The target is a noncanonical pyrimidine nucleotidase of the YjjG family from Ligilactobacillus murinus; the chain used here may be only one domain of it. The site comprises a strand near the N terminus, the loops at either end and a neighboring helix.

Target sequence: MYKMKRYKTLLFDVDDTLLDFHAAQDQALDQLFTSVDIEPTATVKHAYATYNQGLWEKLERNEITRDELMATRFPTFFKEHFGKELANNSLNDRYLQFLANGHQALPGAREVLEDLAARDYELYIVTNGVKFIQEKRLRESKFEQYFKQIFISETLGAQKPS

Starting sequence of the 66-residue minibinder: MDIKEELYEVLDEAFQELSRRPPPPAGTEEEIRFRTKSGWEFIARRTLDDDGDEELVLIVKNRSFR

Initially, the binder's third strand pairs with the target strand around target T9 and L11, while its first helix lies against target V112, D115 and L116. All structures and binding outcomes here are computed predictions, not experimental measurements. Each mutant carries one substitution in the reference, the best binder so far.

K61S replaces a loop lysine that only grazes target D13 and T17. Predicted affinity increases, and the mutant becomes the reference. The serine packs against target D13 and hydrogen bonds to it, and the pose shifts, giving binder I3 a backbone hydrogen bond with target P107. A short hydroxyl side chain probably fits beside the aspartate better than a long, flexible one.

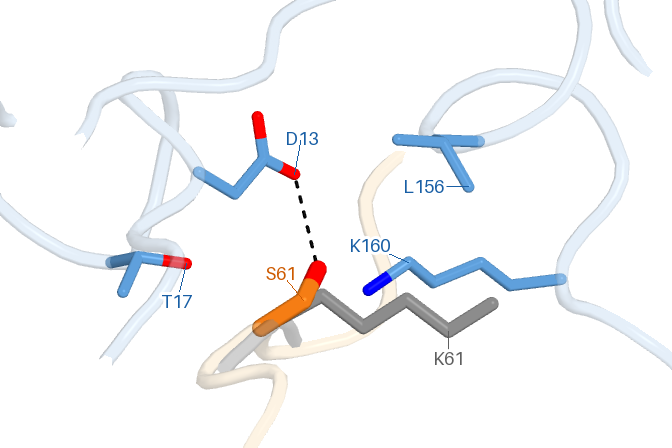
K61S, with the old side chain in gray, the new in orange, and target D13, T17, L156 and K160 in blue. Dashes in these pictures mark polar contacts in a single prediction; some don't hold up in repeat predictions, and the text doesn't count them.

V60L lengthens a third-strand valine that rests on target F12 and shares backbone hydrogen bonds with target L11 and D13. The predicted effect is negative. Leucine keeps these contacts, but binder L11 and F15 lose target Y121 and K8, respectively. The β-branched valine may suit the paired strand better.

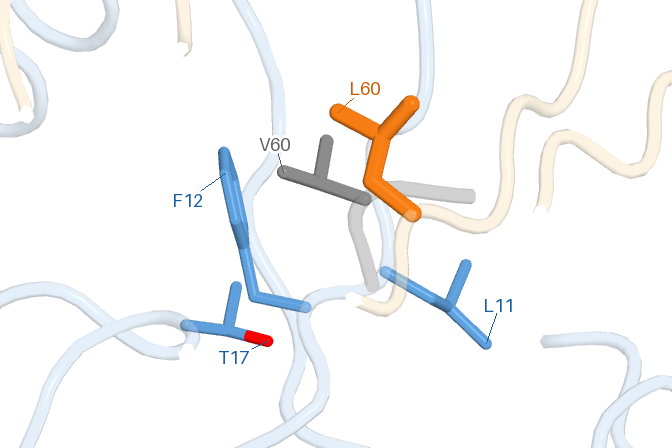
V60L beside target L11, F12 and T17.

Y8K exchanges a first-helix tyrosine, packed against target V112, for lysine. The mutant is expected to be a much weaker binder. Lysine makes only marginal contact with target D115 and R119, so the aromatic packing appears to be lost without a firm charge pair in return.

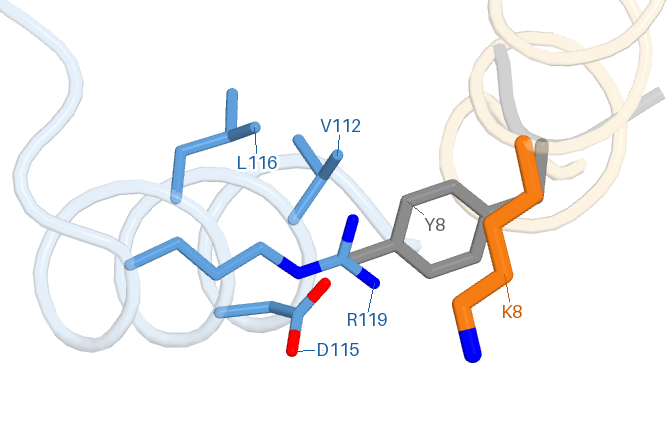
Y8K facing target V112, D115, L116 and R119.

D2N neutralizes an aspartate near the binder's N terminus that lightly brushes target P107 and G108. The calculation favors it, and it joins K61S in the reference. Asparagine touches the same residues just as lightly, while binder E54 gains contact with target M4. The local contacts do not explain the improvement.

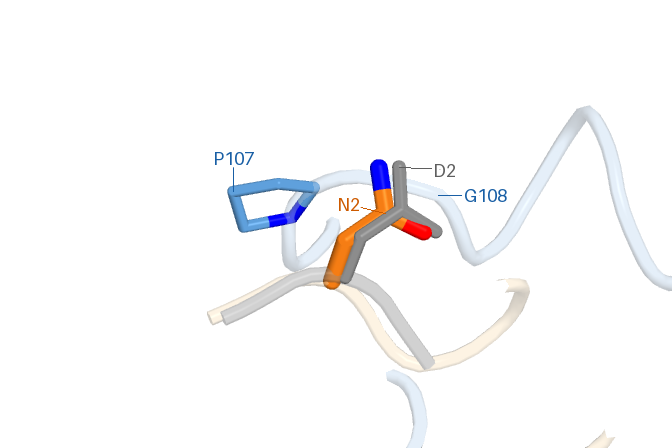
D2N next to target P107 and G108.

E54Q alters a third-strand glutamate that forms a salt bridge with target R6, contacts target M4 and pairs with the backbone of target K5 and Y7. Predicted affinity decreases. In a shifted pose, glutamine bonds to the backbone of target K3 but lacks the salt bridge and the pairing with target Y7. The negative charge likely anchors this end of the strand.

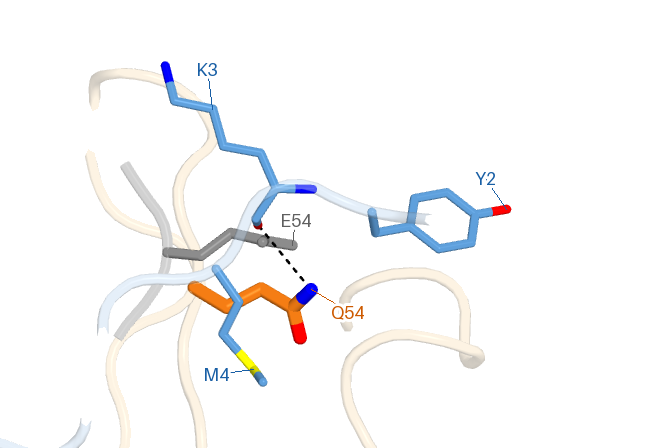
E54Q near target Y2, K3 and M4, with the old binder superposed on the new pose.

F65Y adds a hydroxyl to a phenylalanine in the binder's tail that scarcely reaches target Q53. Predicted affinity is essentially unchanged, and the reference stays. Tyrosine lies against target Q53, W56 and E57, and its neighbors also gain contacts. The cost of ordering a flexible tail may offset these gains.

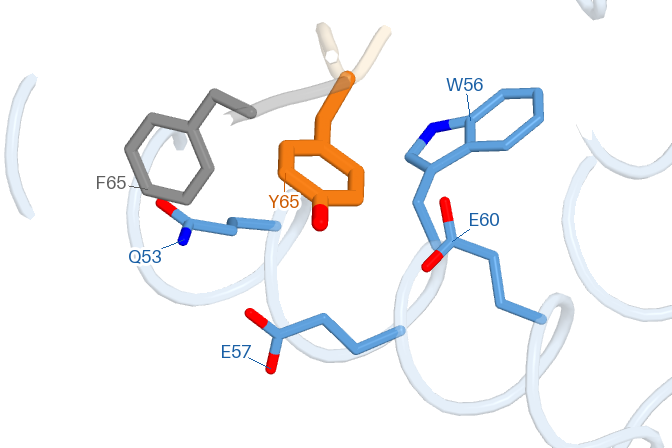
F65Y with target Q53, W56, E57 and E60, the old binder overlaid on the new pose.

L56F enlarges a third-strand leucine whose backbone pairs with target Y7 and T9. The calculation disfavors the substitution. The pairing persists and the ring meets target R6, but binder S19 loses a hydrogen bond to that arginine and binder F15 leaves target K8. The ring may be too bulky for the surrounding packing.

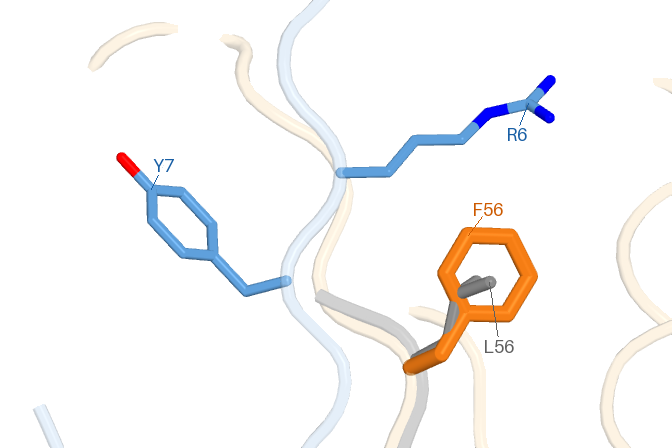
L56F alongside target R6 and Y7.

P23E replaces a loop proline that has no persistent contact with the target. The predicted effect is strongly negative. Glutamate finds no stable partner either, but the pose moves and binder F15 separates from target K8 and Y121. Proline's rigidity plausibly helps position the preceding helix.

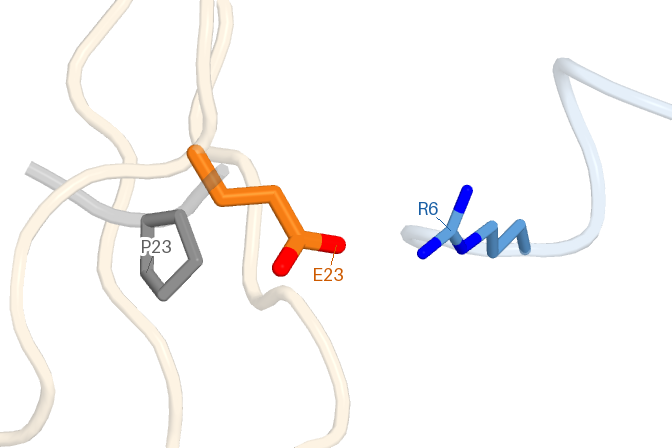
P23E shown with target R6.

R66H changes the binder's C-terminal arginine, which forms a salt bridge with target D13. The predicted effect is neutral, and arginine is retained. Histidine hydrogen bonds to target D15 and N128 and sits against target F21 and W56. As with F65Y, additional tail contacts bring no evident benefit, perhaps here because they only compensate for the salt bridge.

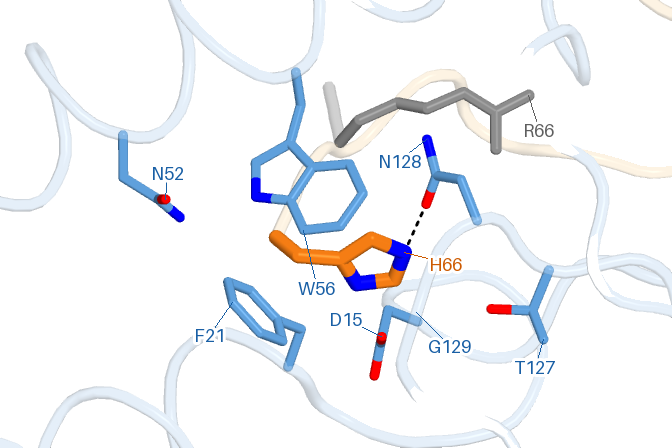
R66H among target D15, F21, N52, W56 and N128, with the old binder superposed on the new pose.

Y8D puts an aspartate in place of the helix tyrosine that covers target V112. Predicted affinity decreases sharply. Aspartate forms a salt bridge with target R119 but also lies near the like charge of target D115. Since both charges fare badly at this position, loss of the aromatic ring is the simplest shared explanation.

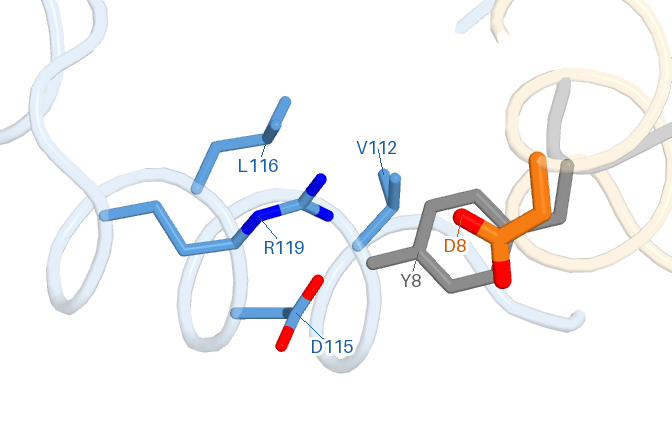
Y8D opposite target V112, D115, L116 and R119.

N62R replaces a loop asparagine whose backbone hydrogen bonds to target T17. The mutant is strongly disfavored by the calculation. That bond survives, but the binder shifts, and its L11 and F15 both lose target Y121. The long, charged side chain may be hard to accommodate without displacing the binder.

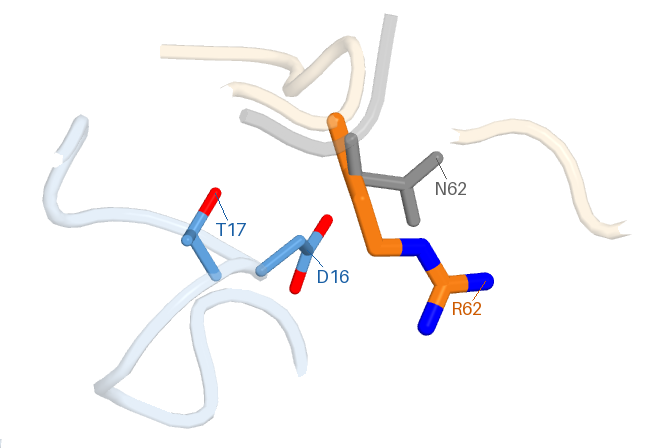
N62R beside target D16 and T17.

L11H introduces histidine where a first-helix leucine packs against target Y121. This mutant is expected to bind much more weakly. Histidine contacts target Y7 instead, and in the altered pose binder K4 loses its salt bridge with target D115. A polar ring seems poorly suited to this largely hydrophobic patch.

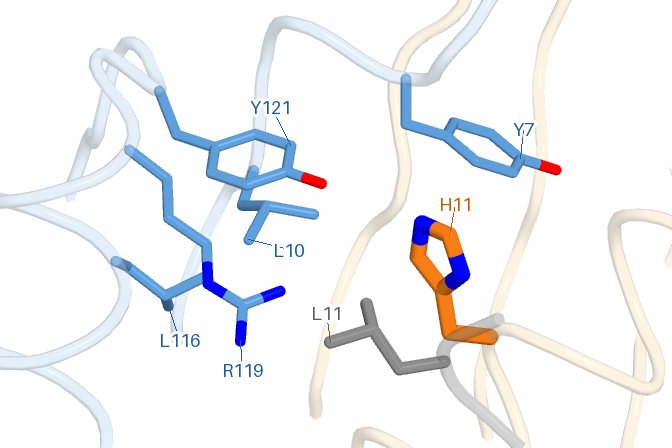
L11H among target Y7, L10, L116, R119 and Y121.

S19E changes a first-helix serine that hydrogen bonds to target R6 through both its backbone and its side chain. The predicted effect is large and negative. Although it could in principle pair with arginine, glutamate holds no lasting target contact, and the pose changes. The serine's small size and bonding geometry probably matter more than complementary charge.

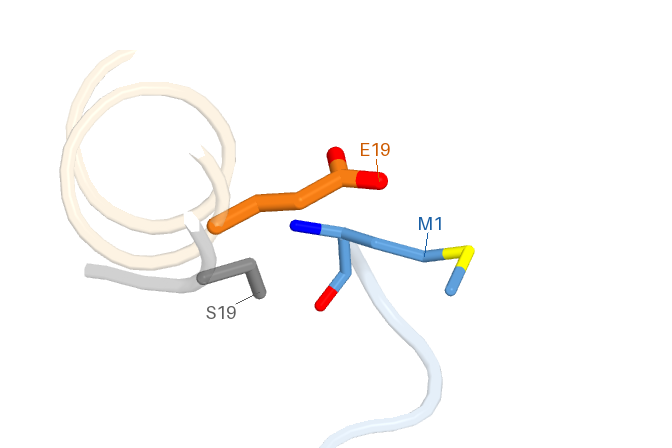
S19E with target M1, the old binder overlaid on the new pose.

K4N shortens a first-helix lysine that lies along target G108, E111 and V112 and forms a salt bridge with target D115. Predicted affinity falls steeply. Asparagine retains only target V112, and the repositioned binder loses the backbone bond from its I3 to target P107. Lysine likely supplies both the reach and the charge that this acidic helix face needs.

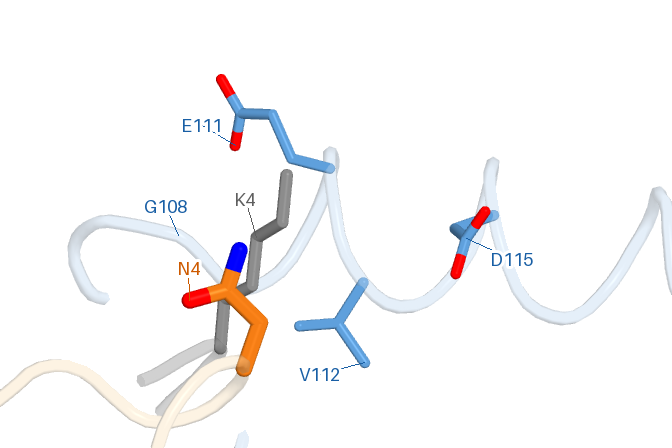
K4N against target G108, E111, V112 and D115.

L11S places a small polar residue at the helix leucine that contacts target Y121. The mutant is expected to be a weaker binder. Like histidine, serine touches target Y7 in a shifted pose, although the penalty is smaller. Together, the two mutants suggest a preference for a nonpolar side chain.

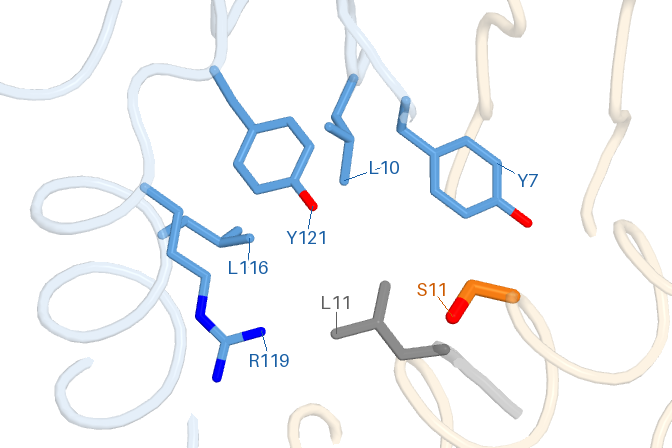
L11S with target Y7, L10, L116, R119 and Y121.

R46N removes a second-strand arginine that sits close to the likewise positive target R6. Predicted affinity increases, and the substitution is carried forward with D2N/K61S. Asparagine has no consistent target contact, but binder D49 and E55 now engage target Y7, while binder S19 gives up its side-chain bond to target R6. Relief of charge repulsion is the likely benefit.

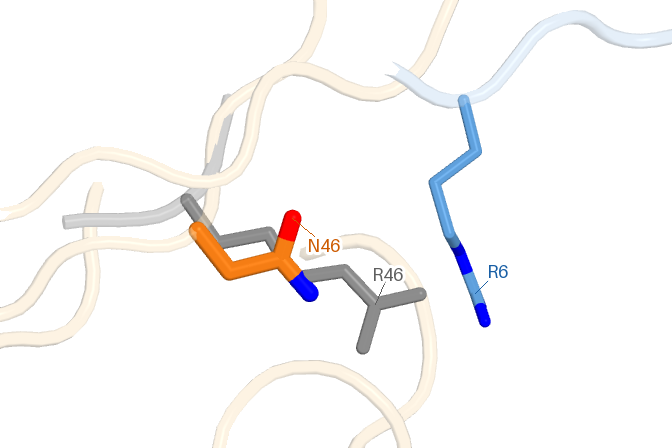
R46N shown with target R6.

L56F is now made in this new reference, where the leucine touches target R6 as well as pairing with target Y7 and T9. The predicted effect is negative. Phenylalanine preserves those contacts, and binder R45 and I59 gain contact with target G157. The contacts leave the loss unexplained, though it agrees with the earlier L56F result.

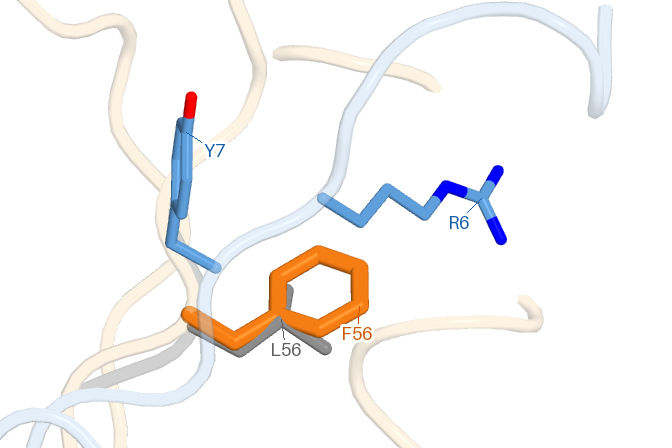
L56F in the R46N background, beside target R6 and Y7.

N62R is also repeated, with the asparagine now hydrogen bonded to the backbone of target D16 in addition to its own backbone bond with target T17. Predicted affinity decreases greatly. Arginine keeps the bond to target T17 but merely rests against target D16, and the pose shifts again. A compact polar residue appears to fit better in either background.

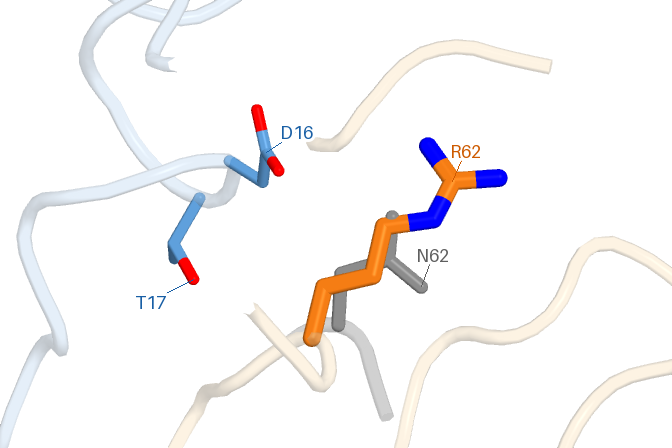
N62R in the R46N background, near target D16 and T17.

F65Y is made in the same reference, where the tail phenylalanine lies against target D16. The calculation shows no clear preference, and phenylalanine stays. Tyrosine has no settled target contact this time, consistent with a mobile tail that contributes little.

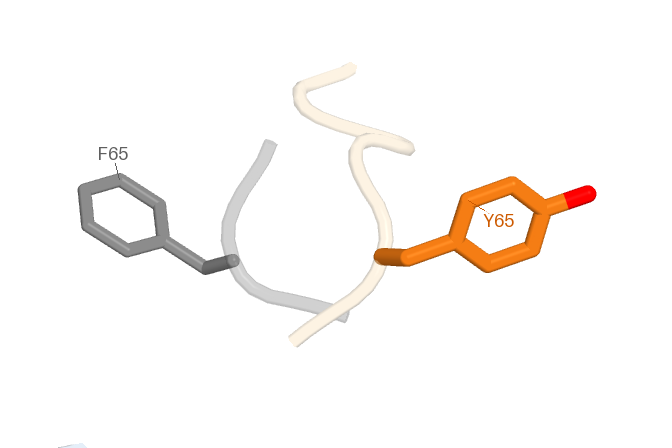
F65Y with the old binder superposed on the new pose and no target residue near enough to draw.

The best design overall is D2N/R46N/K61S. It is expected to be a much stronger binder than the starting design, and its interface is predicted with confidence.

Its sequence is: MNIKEELYEVLDEAFQELSRRPPPPAGTEEEIRFRTKSGWEFIARNTLDDDGDEELVLIVSNRSFR

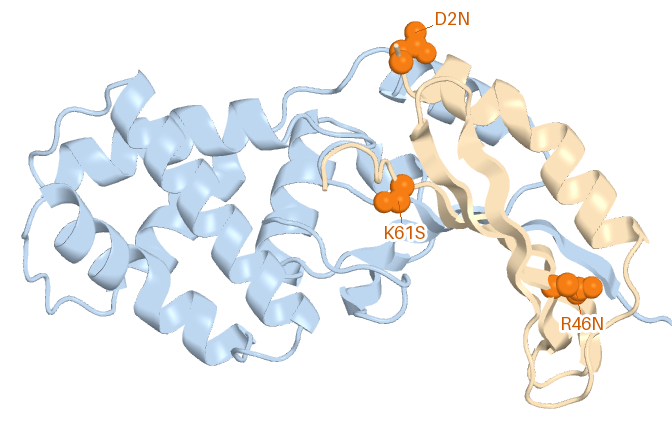
The whole final complex, with the target in pale blue, the binder in pale orange and the D2N/R46N/K61S side chains as orange spheres.

The predictions favor a binder that pairs a strand with the backbone of target K5 to D13, through binder positions 54, 56, 58 and 60, and packs a helix alongside. On the binder strand, they prefer an acid at 54 facing target R6, leucine over phenylalanine at 56 and valine over leucine at 60. Just beyond it, they favor the compact polar residues S61 and N62 against target D13, D16 and T17. On the binder helix, they favor lysine at 4 for target D115, an aromatic ring at 8 for target V112, a nonpolar residue at 11 for target Y121 and serine at 19 for target R6. Binder F15 is never substituted, but it loses contacts in many disfavored mutants.

At the periphery, the calculation prefers neutral asparagines at binder positions 2 and 46 and proline at 23, while the substitutions tried at 65 and 66 make little difference. It disfavors positive charge at binder position 46 near target R6, charged or polar replacements at 8 and 11, and long charged side chains at 19, 61 and 62, even where an opposite charge on the target lies nearby.